# Reshaping a nanobody against a bacterial metallo-hydrolase

The target was a bacterial M20/M25/M40 family metallo-hydrolase.

Target sequence: MSPPRRAALTALLIAGLAAPAPRAAAAAAAEADQAANALAHEILKQLVEINTTDSVGNVTTAAEATAQRFRDAGFPAADIAVLGSNERKKNLVVRLRGTAKHRPVLLIGHLDVVEARREDWSTDPFKLIEKDGYFYGRGTQDMKDAAAAVLTTFIRLQREGYRPNRDVIVALTASTGSSGITGSSSMPSSC

Starting nanobody, numbered sequentially along the chain: QVQLQESGGGLVQAGGSLRLSCAASGTTISDNLMGWYRQAPGKERELVAGISYGGSTNYADSVKSRFTISRDNAKNTVYLQMNSLKPEDTAVYYCAALDLIYELRLYWGQGTQVTVSS

The predicted pose of the binder on its target:
Amino acid sequence: MSPPRRAALTALLIAGLAAPAPRAAAAAAAEADQAANALAHEILKQLVEINTTDSVGNVTTAAEATAQRFRDAGFPAADIAVLGSNERKKNLVVRLRGTAKHRPVLLIGHLDVVEARREDWSTDPFKLIEKDGYFYGRGTQDMKDAAAAVLTTFIRLQREGYRPNRDVIVALTASTGSSGITGSSSMPSSC
Amino acid sequence: QVQLQESGGGLVQAGGSLRLSCAASGTTISDNLMGWYRQAPGKERELVAGISYGGSTNYADSVKSRFTISRDNAKNTVYLQMNSLKPEDTAVYYCAALDLIYELRLYWGQGTQVTVSS
């Protein structure tokens, strides 16, 4: 039986305490953080409840579900791509446009999960269970929690009109290692 | 439009060598993450070797130390030097270009057959 794993739903804490008008700025920051936490939780639930195992899962389903969240958040179609040659194992790529035309910064993660045999679990591994401050489900630790946090951050930055000085691209791959995007572990830290 | 043209495939005895070439047009290879993939009958296409913007390389474990990816930016061409070939290297080899700068697209060549006889 697999032990439950503590999955910190890490909402990226953007502590935007600005000096001018601190009470109004603090209240606005708290509301934005609460909205980001709620979105991250919704995304985590959605991702955990899509089986993305190599054997019978479908990573393309997760990639498309996430792509739809970016469309709904107003990312242009040209900045959202679901790429790959295998119908069940496509990769999500999303671009947050920068102000200048430089080589992008590439952030790489993955959407697939390790196999989860039902007999090893006291609950359904593809249902997000929240109990006593912990999340249970396959992928809550590696790495749908981090994927949810990154996706939430991108959506928040887009909605706030943030423009980095170069494009920032997140690629969530259908498998770890050398899957379809030239071996992510050897990518330069800044492009 | 972007085109990737592979060449250099063929029949070779086990232990032999081949050099594949991928000539690109409609894109500049240094603006892409370039790679070689292969697909044996009944198997999924797999990454063999990749080369990044700055020239760092990566390889599948099954080909490490035997295969070398390189590029010539002046000729807009990527190469795969394949040494110590084994029958299990038999596959169609594809050049791929991942454009993360302009189009967010993955381009494929038509493939070239490599057959390694025992």
């Amino acid at each position: 039986m697999s032990p439950p794993r503590r999955a910190a739903l890490t909402a990226l804490l953007i502590a935007g305490l600005a000096a001018p008008a601190p009470r109004a700025a603090a209240a606005a920051a708290a509301e934005a953080d609460q909205a980001a936490n709620a979105l991250a939780h919704e995304i985590l639930k959605q991702l955990v409840e899509i089986n993305t195992t190599d054997s019978v899962g479908n990573v393309t389903t997760a990639a498309e579900a996430t792509a739809q969240r970016f469309r709904d958040a107003g990312f242009p179609a040209a900045d959202i791509a679901v790429l790959g040659s295998n119908e069940r194992k496509k990769n999500l790529v999303v671009r947050l446009r920068g102000t200048a035309k430089h080589r992008p910064v590439l952030l790489i993660g993955h959407l697939d999960v390790v196999e989860a045999r039902r007999e090893d679990w006291s609950t359904d591994p593809f249902k997000l269970i929240e109990k006593d401050g912990y999340f249970y489900g396959r992928g809550t630790q590696d790495m749908k929690d981090a994927a949810a946090a990154v996706l939430t951050t991108f959506i928040r930055l887009q909605r706030e009109g943030y423009r980095p000085n170069r494009d920032v691209i997140v690629a969530l791959t259908a498998s770890t290692g050398s899957s379809g995007i030239t071996g992510s572990s050897s990518m330069p830290s800044s492009c | 439009q972007v085109q990737l043209q592979e060449s250099g495939g063929g029949l070779v005895q086990a232990g032999g060598s081949l050099r594949l070439s991928c000539a690109a047009s409609g894109t500049t290879i240094s603006d892409n993450l370039m790679g070689w993939y292969r697909q044996a009958p009944g198997k999924e296409r797999e990454l063999v070797a990749g080369i990044s913007y700055g020239g760092s390389t990566n390889y599948a474990d099954s080909v490490k130390s035997r295969f070398t990816i390189s590029r010539d930016n002046a000729k807009n061409t990527v190469y795969l030097q394949m040494n110590s070939l084994k029958p299990e290297d038999t596959a169609v080899y594809y050049c791929a270009a991942l454009d993360l700068i302009y189009e967010l697209r993955l381009y494929w060549g038509q493939g070239t057959q490599v057959t390694v006889s025992s």

Every structure and binding outcome here is a computed prediction, with no measurements behind it.

## 1. L33I and Y53I

The first mutant changed the binder's L33 in CDR1, which grazed target T182, and Y53 in CDR2, which grazed target R103. On a quick pass, the pair seemed neutral for predicted binding, so the starting design remained the running best. In a shifted pose, I33 packed against target I181 while I53 had no lasting contact, so a gain may have offset a loss.

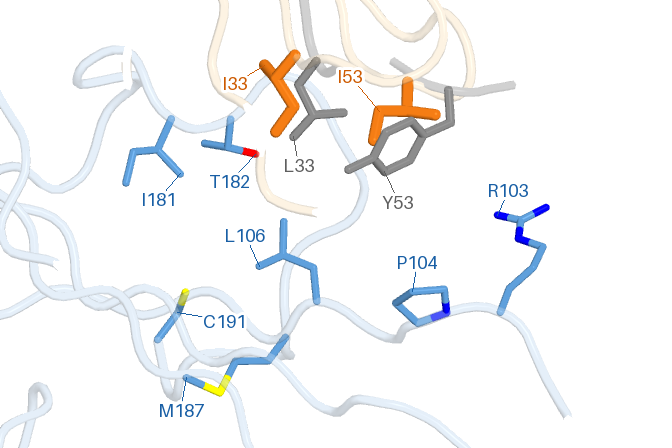
L33I and Y53I near target R103, I181 and T182, with old side chains gray, new ones orange and target residues blue. Throughout, dashed lines are the polar contacts of just the one model drawn; only those that persist from model to model count as bonds in the text.

## 2. S30G and L100F

The binder's S30 in CDR1 had no stable contact, while L100 in CDR3 rested on target strand residue L106. Once both replacements were made, the predicted interaction was severely undermined. No reliable pose emerged. Phenylalanine may have been too bulky, but its effect could not be separated from glycine's.

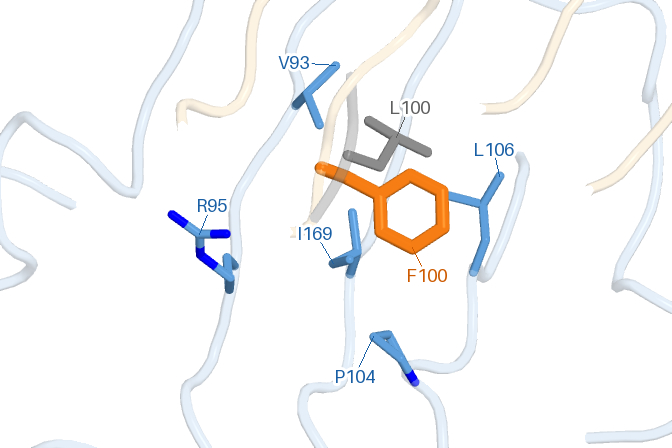
L100F beside target V93, P104 and L106.

## 3. G50L

G50, in the binder's CDR2, had no consistent target partner. With G50L in place, predicted binding was far weaker than for the running best. The complex was uncertain, but there may be little room for a side chain here.

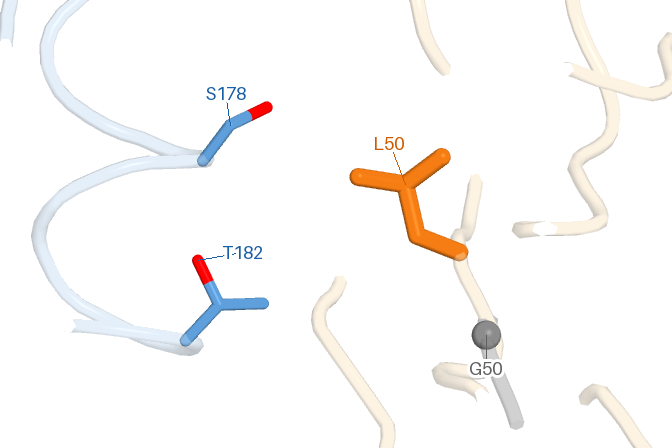
G50L near target S178 and T182.

## 4. Y53I

This mutant replaced only the binder's Y53, which brushed target R103. The replacement seemed to hurt predicted binding and left no dependable pose. That suggested L33I had compensated for losing the tyrosine in the first mutant.

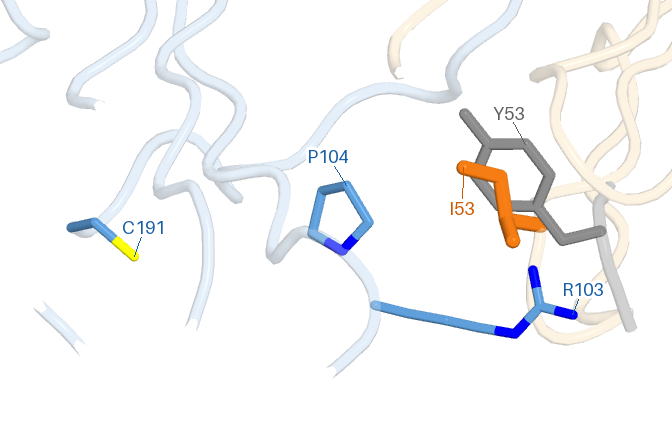
Y53I with target R103, P104 and C191.

## 5. L106I

The binder's own L106, in CDR3, lightly touched target strand residue L83. Once L106I was made, the modelled interaction was strengthened, and this became the running best. I106 packed against L83, and in the shifted pose binder Y53 settled onto target L106. Branching closer to the backbone probably fitted this hydrophobic surface better.

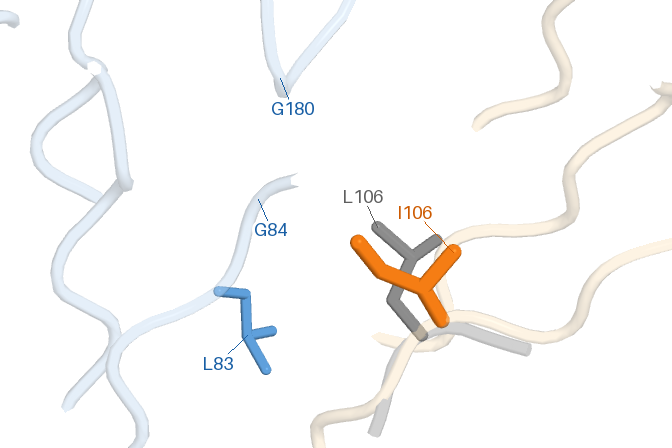
Binder L106I beside target L83, G84 and G180.

## 6. L100E

Binder L100 now lay against target V93 and L106. With L100E in place, binding was predicted to be far weaker than for the running best. No trustworthy pose remained, plausibly because burying a carboxylate against hydrophobic strand residues is costly.

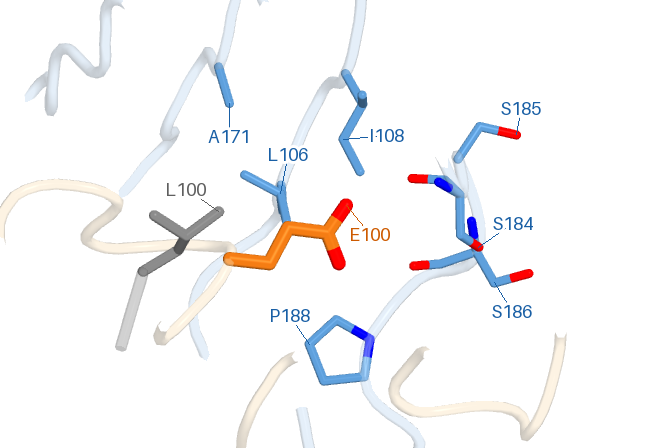
L100E, overlaid on the earlier pose, near target L106, I108 and A171.

## 7. G50N and R105G

Binder G50 skimmed target T182, and R105 in CDR3 skimmed target L83. Together, the replacements appeared to hurt predicted binding badly, leaving the pose unresolved. Crowding at position 50 would fit G50L too, although losing the arginine could also have mattered.

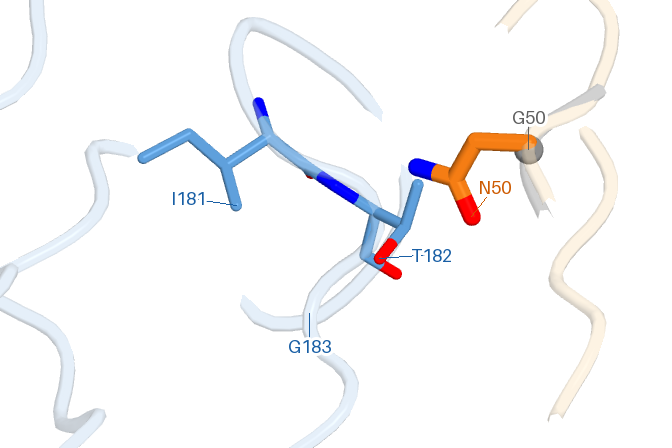
G50N, overlaid on the earlier pose, near target I181, T182 and G183.

## 8. L33M

Binder L33 made only glancing contact with target T182. Once L33M was made, the computed interaction was preserved, and the running best kept its leucine. Methionine just reached target L106 and I181, apparently too lightly to add anything.

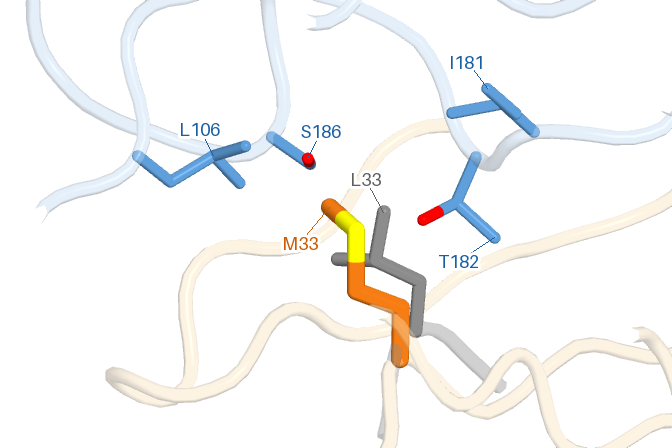
L33M among target L106, I181 and T182.

## 9. L104P

L104, in the binder's CDR3, nestled against target D79, V93 and R95. With L104P in place, expected binding was far weaker than for the running best, with no convincing pose. Proline probably sacrificed leucine's packing and may also have distorted the loop.

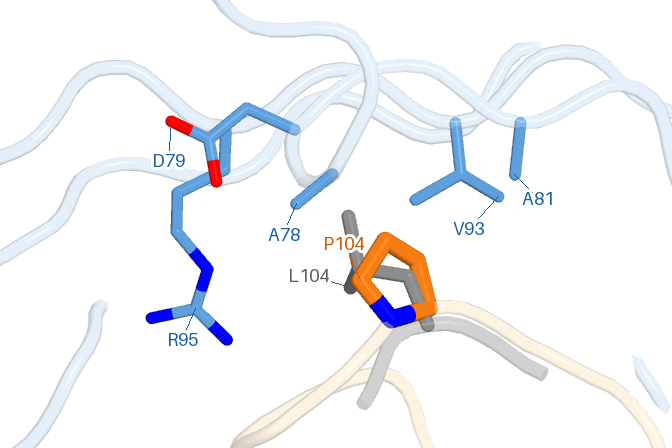
L104P facing target D79, V93 and R95.

## 10. I101F and Y102R

Both of these binder CDR3 residues made backbone hydrogen bonds to target R95, and I101 also leaned on target P104. The pair seemed binding-neutral in the prediction and was not kept.

Both hydrogen bonds survived, and F101 packed against target P104, L106, I169 and C191. However, the pose moved and binder Y53 lost its packing on target L106, perhaps cancelling the gain.

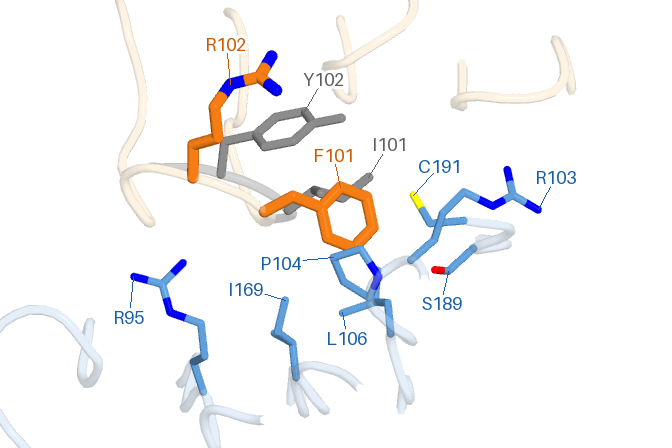
I101F and Y102R with target R95, P104, L106, I169 and C191.

## 11. I101S

This time binder I101, bonded to target R95 and resting on P104, became a small polar residue. Once I101S was made, the predicted interaction was sharply undermined, and the binder could not be placed reliably. Serine can make the same backbone bond, so lost hydrophobic packing was the likelier cause.

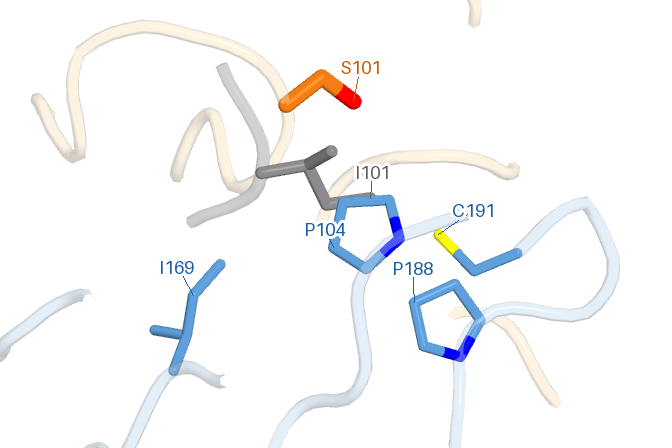
I101S, overlaid on the earlier pose, near target P104, I169 and C191.

## 12. T57Y and L98M

Binder T57 in CDR2 had no persistent contact, while L98 in CDR3 sat against target loop residue I181. With both replacements in place, predicted binding was stronger than for the running best, and both were carried forward.

Y57 found no steady partner, and M98 stayed on I181. The pose shifted, bringing binder L33 onto target I181 and binder L47 onto target G180. Better seating along this loop may explain the gain, though neither replacement could be credited alone.

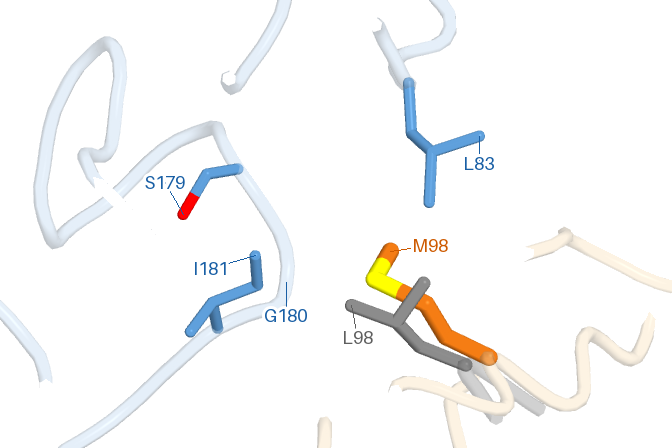
L98M near target S179, G180 and I181.

## 13. M98N

The binder's new M98, packed against target I181, was exchanged for asparagine. A quick pass predicted that this hurt binding. N98 only brushed target S179, suggesting that a shorter, polar side chain could not cover the isoleucine as leucine and methionine had.

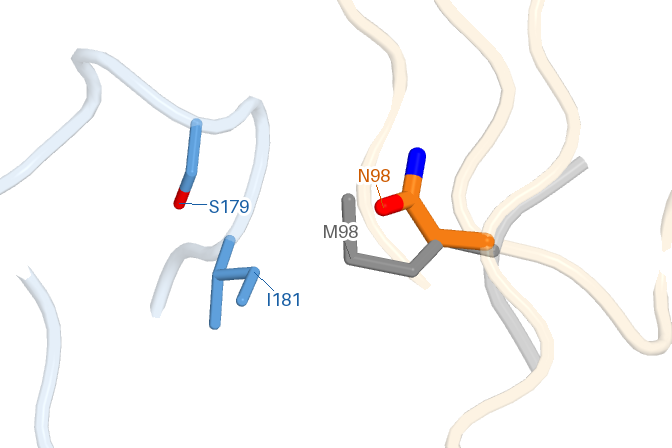
M98N beside target S179 and I181.

## 14. Y102G

Binder Y102 held target R95 through a backbone hydrogen bond. Once Y102G was made, the predicted interaction was strengthened, giving a new running best. Glycine kept the bond, as arginine had, so the contacts did not explain the gain. Extra backbone freedom may have eased the loop into place.

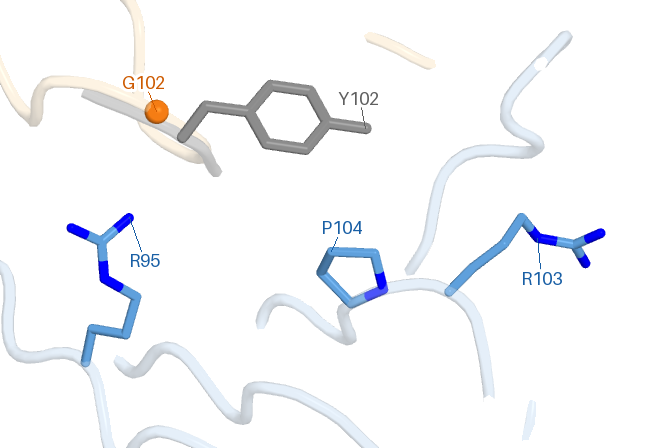
Y102G near target R95, R103 and P104.

## 15. I101L

Binder I101 still bonded to target R95 and packed against P104. With I101L in place, modelled binding was weaker than for the running best. Leucine merely grazed target R95, P104 and I169, without the hydrogen bond. Binder L47 gained packing on target S179, but binder Y53 lost its hold on target M187. Since phenylalanine had kept the bond, shape probably mattered alongside hydrophobicity.

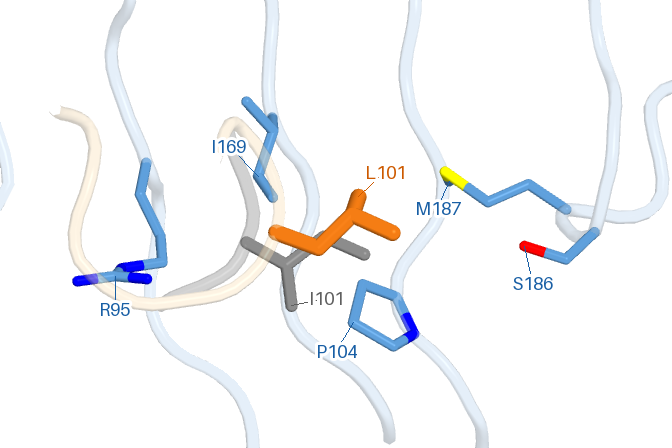
I101L with target R95, P104 and I169.

## 16. Y53F

The binder's Y53 lay against target L106 and M187, and this replacement removed only its hydroxyl. The prediction suggested that it hurt binding greatly. F53 kept target L106 but lost M187, the pose shifted, and binder L100 no longer packed against target I181. The hydroxyl may have helped position the ring, although no hydrogen bond was seen to account for so large a loss.

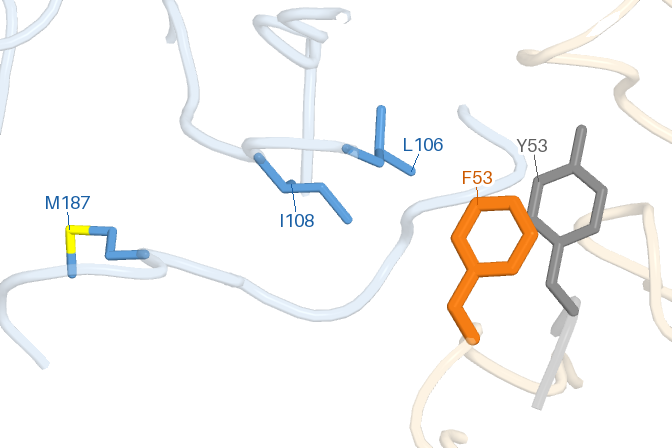
Y53F beside target L106, I108 and M187.

## What this target wants

The best design came from mutant 14 and carried T57Y, L98M, Y102G and L106I. It was predicted to bind far better than the starting nanobody, with a confidently modelled interface.

Final sequence: QVQLQESGGGLVQAGGSLRLSCAASGTTISDNLMGWYRQAPGKERELVAGISYGGSYNYADSVKSRFTISRDNAKNTVYLQMNSLKPEDTAVYYCAAMDLIGELRIYWGQGTQVTVSS

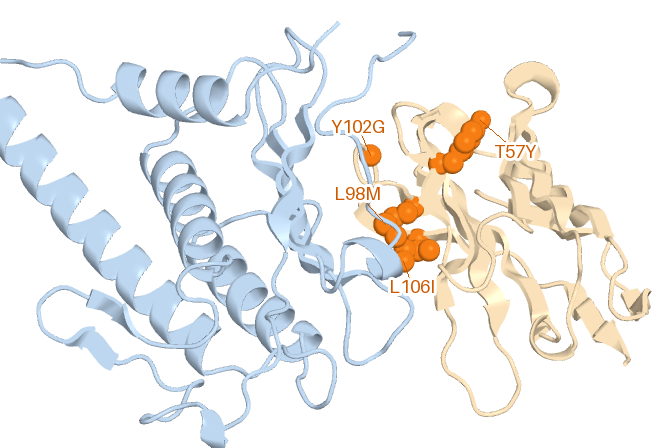
The final complex, with the target pale blue, the binder pale orange and side chains that differ from the start as orange spheres.

The predictions favor a hydrophobic, closely fitted CDR3. Binder M98 covered target I181, L100 spanned target V93, L106 and I181, L104 met target D79, V93 and R95, and I106 sat on target L83 and G84. Isoleucine suited binder position 101, against target P104, and glycine suited 102, with both making backbone hydrogen bonds to target R95.

Outside CDR3, they favor tyrosine at binder position 53, against target L106 and M187, and a hydrophobic residue at 33, near target I181. Binder N58 hydrogen-bonded to target T182. The framework also took part, though it was never varied: Y37, R45 and W108 met target S85, E44 bonded to target N86, and L47 lay on target G180.

The predictions argue against polar or charged side chains at binder positions 98, 100 and 101, proline at 104, and larger residues in place of G50. Even conservative replacements call for care, since I101L and Y53F both weakened predicted binding.